The target is the ribosomal-processing cysteine protease Prp from Phascolarctobacterium.

Target sequence: MIRYELNMTPNDIDLKIAGHDEEHSKEFHAVCGMVSAVSQSCVYGIVHFCDDYELAEYAPGRIRVKAKNQPTARALCLSCVAGLNAIKQQFPSDFEG

Starting antibody Fv, numbered sequentially along each chain: VH: EVQLQESGPSLVKPSQTLSLTCSVTGVSIDNFILNWIRKFPGNKFEYMGYIFGPSYKSYNPSLKSRISFTRDTSKNQFYLKLNSVTTEDTATYYCAILQQGIWGAGTTVTVSS VL: DVVMTQSPVSLPVSLGDQASISCRSSQSRLSENGYSNLHWFLQKPGQSPKLLIYKNSNRASGVPDRFSGSGSGTDFTFKISRVEAEDLGVYFCFQKFKSRYTFGGGTKLEIK

The two are predicted to dock like this:
């Protein structure tokens, strides 16, 4: 099951995305592809545009990004969550909670 | 234990292409930002750029027209090509995973006739 | 373009002395863009660079507590409280700025 969480304080960002492995049914596989595309776009944006970040986890089906709460990192992470929210709204049974 | 090792020619003639390999053990290259750095005579370091994931690359603008990075995940290696070299490209070349503070031993390349 | 300036270029010491090395960035980005990403490493002849301090003041794994870093803005300092023979070599600062790293010119720590 796919899960994600964004924790944001005035100084720090902690974004977690997990469970988007490519397996199970054809529908779940397609939804995992959507989640992977959204989350990889965010990671690549952070790596390219941000200076103070950490890829705490970066492996198939498991991403954790920590960054300072700077305008660019904040916008990238909020945009990522907005995309994940839209996917979850269409495919709620493939997500936890 | 994570280890990086550069390999390639120690002597290259002007106008040729310099090709270097970084061999990585202990981790998958897929999971890390992979860097190239060089050190000129006189202790001057220059950041050359990175490759991250299958297609994300960033090059130092001073080298952009001459440099390219590639990788091969099946061999756990990543590569540097520098075209049209001159004597000013004589340096010790390093590969590195800078976020973890891990550097290769370096390989010295001399560009000379 | 960011220029990193280290001083001194050469620092002769006796064993047991305190050593202090300065690194100055030509630009300050106090609220953004990774000034907390200033790092220090040591390179001995024929050896790989060895990270000592990352993100201004954090010691890398296995680095003795006699090594420390401090500073902010454009001015940063690296210190060794009591120099040992194994500490000799060339020290560099480096910093990430807009997806690129910039390096100081180095400080050679050597015996008087």
């Amino acid at each position: 099951m796919i899960r994600y969480e964004l924790n944001m304080t005035p100084n720090d960002i902690d974004l977690k995305i997990a469970g988007h492995d490519e397996e199970h049914s054809k529908e779940f596989h397609a939804v995992c592809g959507m989640v992977s595309a959204v989350s990889q776009s965010c990671v690549y944006g952070i790596v390219h545009f941000c200076d103070d970040y950490e890829l705490a986890e970066y492996a198939p089906g498991r991403i954790r990004v920590k960054a300072k709460n700077q305008p660019t990192a904040r916008a990238l992470c909020l945009s990522c969550v907005a995309g994940l929210n839209a996917i979850k709204q269409q495919f709620p049974s493939d997500f936890e909670g | 234990e994570v280890q990086l090792q550069e390999s390639g020619p120690s002597l290259v003639k002007p106008s040729q292409t310099l090709s270097l390999t970084c061999s990585v053990t202990g981790v998958s290259i897929d999971n890390f930002i992979l860097n190239w750095i060089r050190k000129f005579p006189g202790n001057k370091f220059e950041y050359m750029g990175y490759i991250f994931g299958p297609s994300y690359k960033s090059y130092n603008p001073s080298l952009k027209s001459r440099i390219s990075f590639t990788r091969d995940t099946s061999k756990n290696q990543f590569y540097l090509k520098l075209n049209s070299v001159t004597t000013e490209d004589t340096a010790t070349y390093y590969c590195a995973i800078l976020q973890q503070g891990i550097w290769g031993a370096g390989t010295t390349v001399t560009v000379s006739s | 373009d960011v220029v990193m300036t280290q001083s001194p270029v050469s620092l002769p010491v006796s064993l047991g002395d305190q050593a202090s090395i300065s690194c100055r960035s030509s630009q300050s980005r106090l609220s953004e863009n990774g000034y907390s990403n200033l790092h220090w490493f040591l390179q001995k002849p024929g050896q790989s660079p060895k990270l000592l301090i990352y993100k201004n003041s954090n010691r890398a794994s296995g680095v003795p507590d006699r090594f420390s870093g401090s500073g902010s803005g454009t001015d940063f300092t690296f210190k060794i409280s009591r120099v040992e023979a194994e500490d000799l070599g060339v020290y560099f600062c480096f910093q990430k700025f807009k997806s690129r790293y910039t390096f100081g010119g180095g400080t050679k720590l050597e015996i008087k």

All structures and outcomes here are predictions from computer models, untested by experiment.

Problem: The starting design finds no reliable pose, so heavy G53 in CDR-H2 has no known partner. What does heavy G53D do?

Solution: The candidate is expected to be a stronger binder and becomes the reference. Heavy D53 hydrogen-bonds to and packs against target Y44, probably supplying an anchor that glycine cannot.

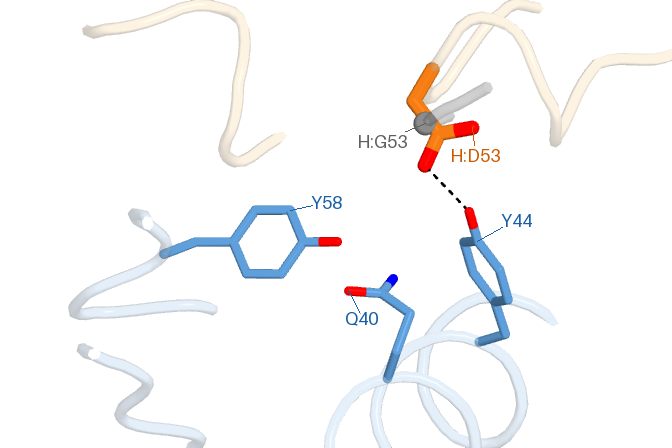
Heavy G53D near target Q40, Y44 and Y58, with the old side chain gray, the new one orange and the target's residues blue. Only one of the repeated predictions is pictured each time, with dashes for its possible hydrogen bonds; the text counts only contacts that most of the models share.

Problem: Light N37 in CDR-L1 hydrogen-bonds to and rests against target D51. How does light N37S fare?

Solution: It is predicted to bind more weakly. Serine keeps the hydrogen bond but loses the packing. Light K96 trades its salt bridge with target D51 for backbone hydrogen bonds, and other bonds shift too, suggesting that the shorter side chain unsettles this acidic patch.

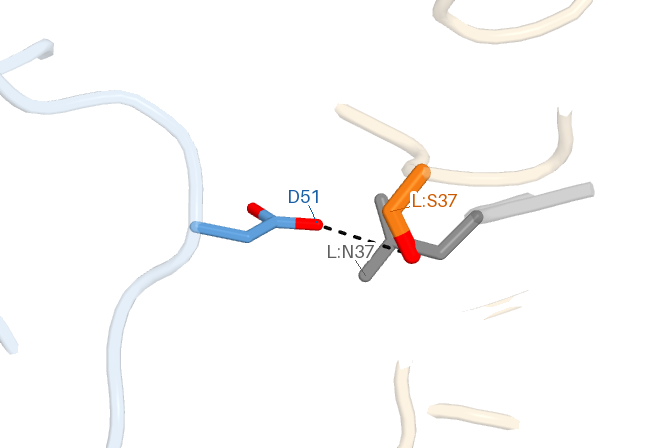
Light N37S beside target D51.

Problem: Light E32 in CDR-L1 packs against target P71 and T72, and hydrogen-bonds to the side chain and backbone of T72. What follows from light E32V?

Solution: The replacement is predicted to be very harmful, leaving no dependable pose. Valine probably lacks the reach and polarity to hold this helix.

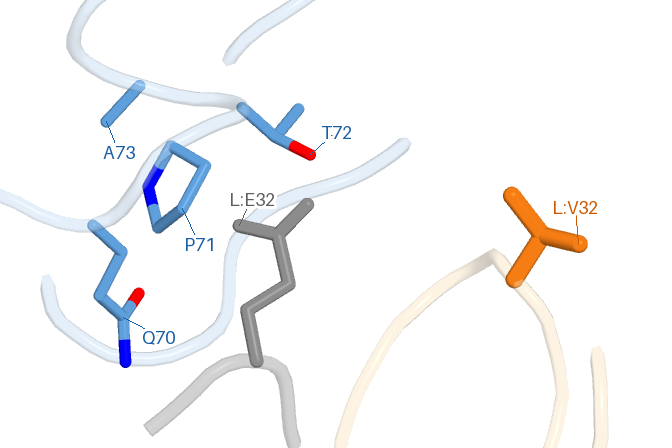
Light E32V, laid onto the earlier design's pose, with target Q70, P71, T72 and A73.

Problem: Heavy Y56 in CDR-H2 lies against target Y44 and V47 and hydrogen-bonds to H48, while light Y35 in CDR-L1 grazes target D52 and Q70. What about heavy Y56E + light Y35W?

Solution: A much weaker binder is expected, with no trustworthy placement. Swapping a ring for a charge on a largely nonpolar surface may be costly, but the bulkier tryptophan could also be responsible.

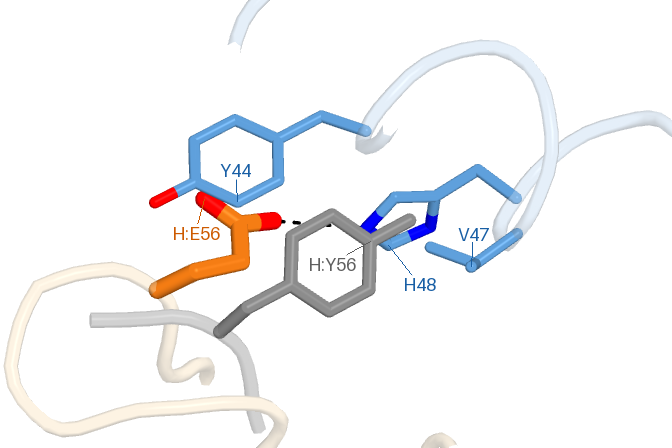
Heavy Y56E with target Y44, V47 and H48.

Problem: Heavy Y56 covers target Y44, V47 and H48, and light N37 bonds to target D51. How does heavy Y56G + light N37D compare?

Solution: The pair is predicted to be strongly deleterious, and the pose becomes uncertain. Glycine removes the ring and aspartate faces another acid, so either could explain the loss.

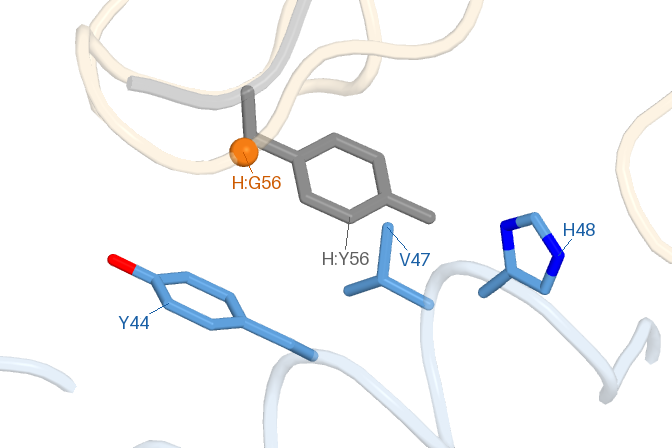
Heavy Y56G with target Y44, V47 and H48.

Problem: Heavy D30 in CDR-H1 only brushes target Y58, while heavy Y56 sits on the target's Y44 helix. What happens with heavy D30L + heavy Y56I?

Solution: This candidate is predicted to bind far more weakly and has no settled pose. Greasy side chains alone seem insufficient, though the two effects cannot be separated here.

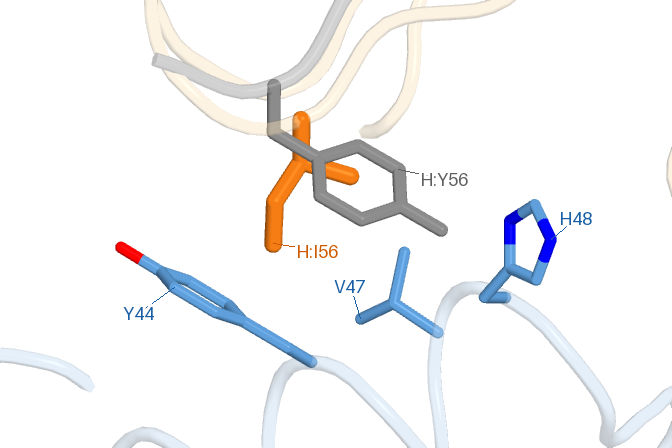
Heavy Y56I with target Y44, V47 and H48.

Problem: Light K55 in CDR-L2 forms a salt bridge with target D52. What is the effect of light K55E?

Solution: The reversal is predicted to be severely harmful, and no convincing pose remains. Attraction presumably turns into repulsion at the target's acidic D51–D52 loop.

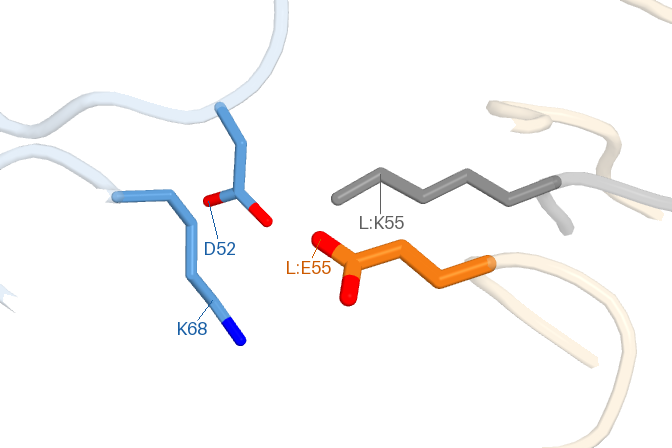
Light K55E with target D52 and K68.

Problem: Heavy D30 makes only glancing contact with target Y58. How does heavy D30F do?

Solution: It is expected to be a weaker binder. Phenylalanine does pack against target Y58 and A59, so the contacts do not explain the decline.

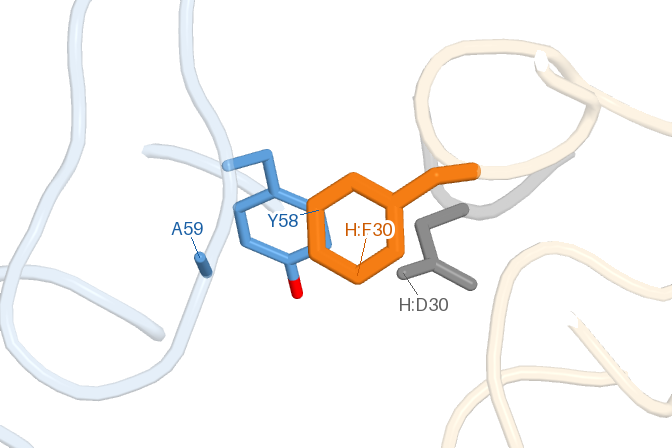
Heavy D30F with target Y58 and A59.

Problem: Heavy D53 both bonds to and leans on target Y44. What does heavy D53V bring?

Solution: Much weaker binding is predicted, with no reliable pose. Neither valine nor the original glycine has a side chain that can hydrogen-bond, which suggests that this polar link matters.

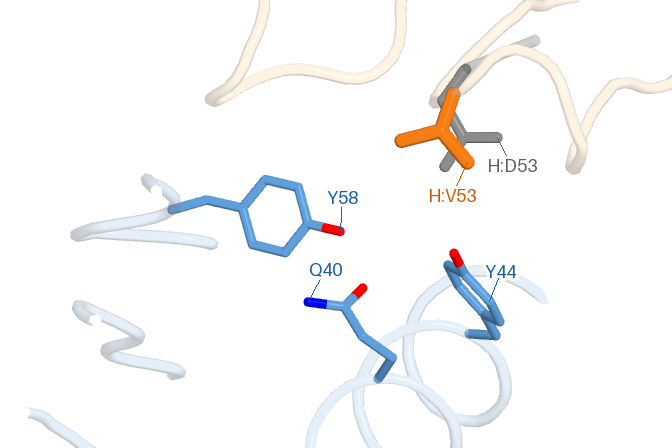
Heavy D53V with target Q40, Y44 and Y58.

Problem: Heavy S55 in CDR-H2 skims target Y44, and light N33 in CDR-L1 rests on target Q70. What comes of heavy S55P + light N33K?

Solution: Together they are predicted to be deleterious. Neither new residue keeps a steady contact, and heavy D53 lets go of target Y44, although heavy Y50 gains a hydrogen bond to target H48. Proline may distort CDR-H2, but the lysine could contribute too.

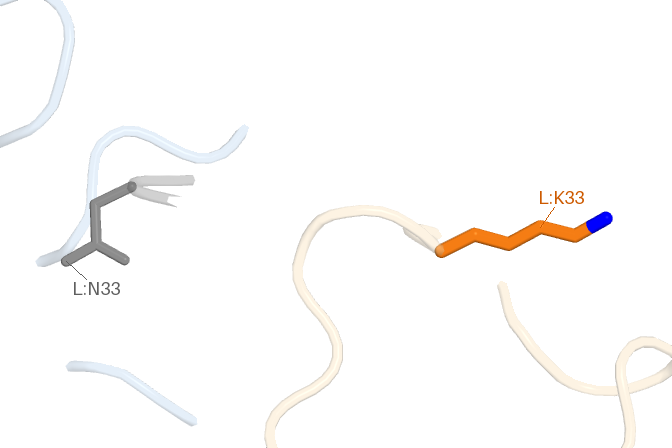
Light N33K, with the old binder laid onto the new pose and no target residue close enough to draw.

Problem: Heavy Y56 contacts target Y44, V47 and H48. What does heavy Y56I do alone?

Solution: The model expects a far weaker binder and cannot place it with confidence. This replacement is thus enough to account for the earlier result with heavy D30L. A branched side chain probably cannot match the ring's flat surface or its hydrogen bond.

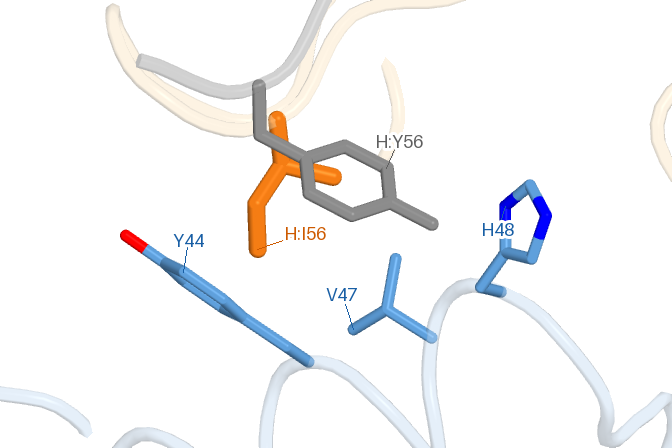
Heavy Y56I with target Y44, V47 and H48.

Problem: Heavy I33 in CDR-H1 packs against target V47, and heavy Y56 touches target Y44 and V47 while bonding to H48. How does heavy I33V + heavy Y56F fare?

Solution: The candidate is predicted to bind more tightly and becomes the reference. Heavy V33 still meets target V47, and heavy F56 packs against target Y44 and H48. Heavy Y50 now bonds to target H48 and touches V47, and heavy N31 settles on target Y58, while light E32 loses some hold on target T72. The ring at heavy 56 seems to matter more than its hydroxyl, though neither replacement can be credited alone.

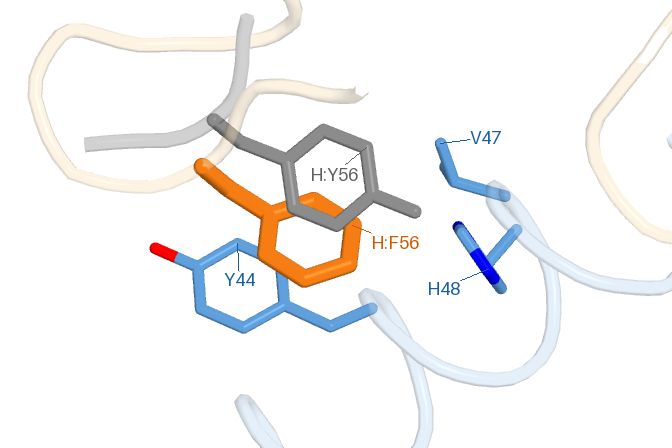
Heavy Y56F with target Y44, V47 and H48.

Problem: Heavy N31 in CDR-H1 packs against target Y58. Heavy Q99 in CDR-H3 lies on target Y53, bonding to its side chain and backbone. What about heavy N31T + heavy Q99R?

Solution: The combination is predicted to be very harmful. Heavy R99 preserves the contacts with target Y53, whereas heavy T31 leaves target Y58 and only grazes L55. Light K96 gains a salt bridge to target D51, but heavy Y50 stops packing on target V47. Suspicion falls on the threonine, without proof.

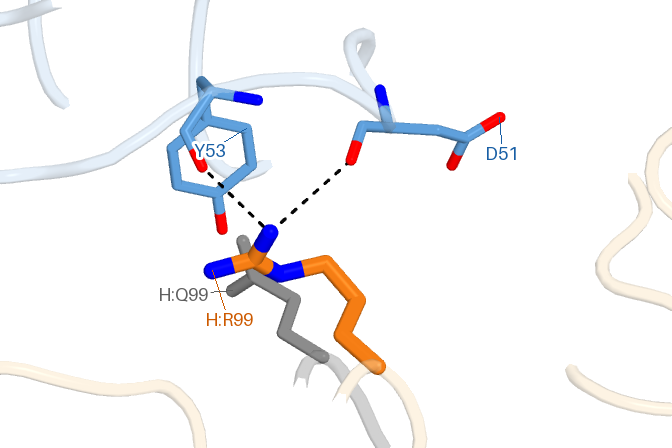
Heavy Q99R with target D51 and Y53.

Problem: Heavy F56 packs against target Y44 and H48, and light E32 hydrogen-bonds to target T72. What results from heavy F56I + light E32V?

Solution: Binding is predicted to be far weaker. Heavy I56 keeps target Y44 but loses H48, and light V32 has no lasting partner. Heavy S55 gains packing on target Y44, apparently too little to offset two residues that each fared badly alone.

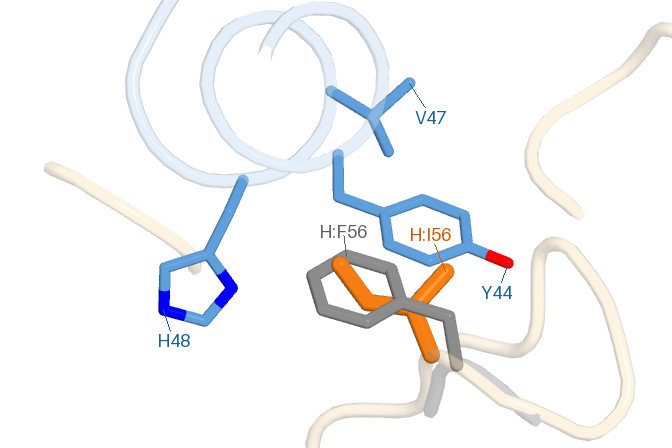
Heavy F56I with target Y44, V47 and H48.

Problem: Heavy Q99 bonds to and packs against target Y53, while light R29 in CDR-L1 has no steady partner. How does heavy Q99R + light R29L compare?

Solution: The pair is predicted to be beneficial and becomes the reference. Heavy R99 packs against target Y53 and bonds to the backbone of D51 and Y53, where a positive charge plausibly suits the acidic loop. Light L29 makes no steady contact, yet light N33 gains hydrogen bonds to target D52 and Q70, and light E32 regains the target T72 backbone. Some packing on target V47 and Q70 is lost. Leucine may act indirectly, so the credit cannot be divided.

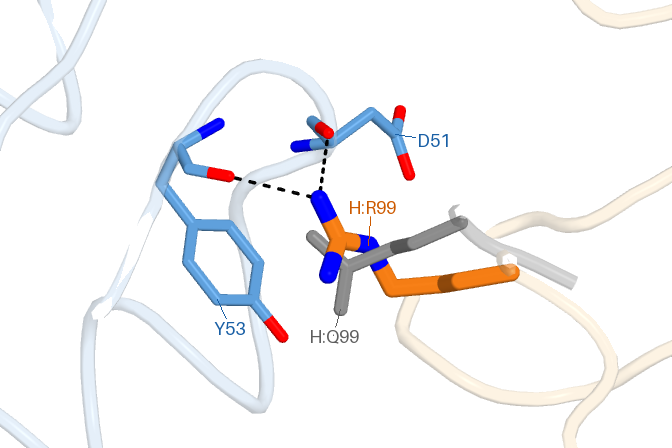
Heavy Q99R with target D51 and Y53.

Problem: Light K98 in CDR-L3 lies against target F49. What does light K98Q change?

Solution: It is predicted to be neutral, and the reference stays. Glutamine packs against target F49 as well, so the contact probably depends more on the side chain's length than on its charge.

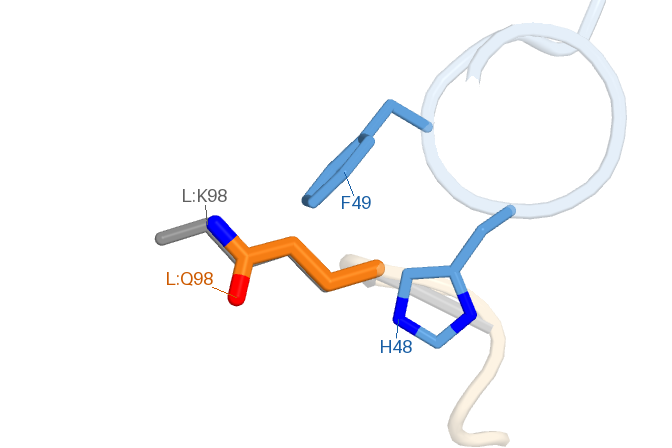
Light K98Q with target H48 and F49.

The best design overall carries heavy I33V + G53D + Y56F + Q99R and light R29L. It has a confidently modelled interface and is expected to be a much stronger binder than the start.

Final sequence: VH: EVQLQESGPSLVKPSQTLSLTCSVTGVSIDNFVLNWIRKFPGNKFEYMGYIFDPSFKSYNPSLKSRISFTRDTSKNQFYLKLNSVTTEDTATYYCAILRQGIWGAGTTVTVSS VL: DVVMTQSPVSLPVSLGDQASISCRSSQSLLSENGYSNLHWFLQKPGQSPKLLIYKNSNRASGVPDRFSGSGSGTDFTFKISRVEAEDLGVYFCFQKFKSRYTFGGGTKLEIK

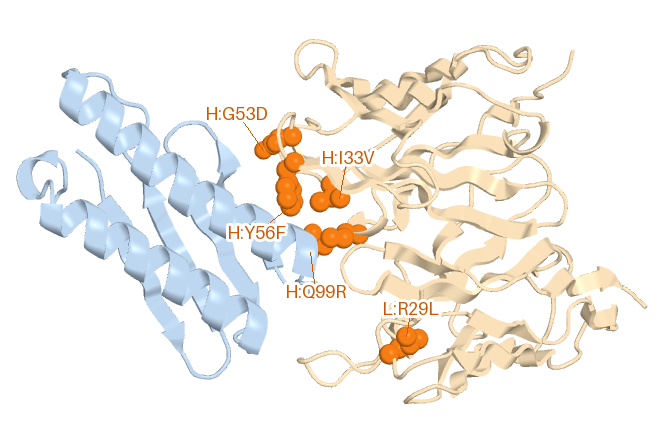
The final complex, with the target pale blue, the binder pale orange and the side chains that differ from the start as orange spheres.

Against the target helix bearing Y44, V47 and H48, the predictions favor an aromatic ring at heavy 56 and a hydrogen-bonding aspartate at heavy 53. Heavy F52 adds broad packing and heavy Y50 bonds to target H48, though neither is varied here.

Around target D51, D52 and Y53, they favor positive charges and hydrogen-bond donors: light K55, K96, N33 and N37, and probably heavy R99. Target Q70 to T72 appears to want a long polar side chain such as light E32. Heavy N31 on target Y58 seems worth keeping, while light 98 accepts lysine or glutamine.

The predictions argue against acids facing the acidic loop, a shorter side chain at light 37, branched nonpolar residues at heavy 53, heavy 56 or light 32, and phenylalanine at heavy 30 despite its added contact.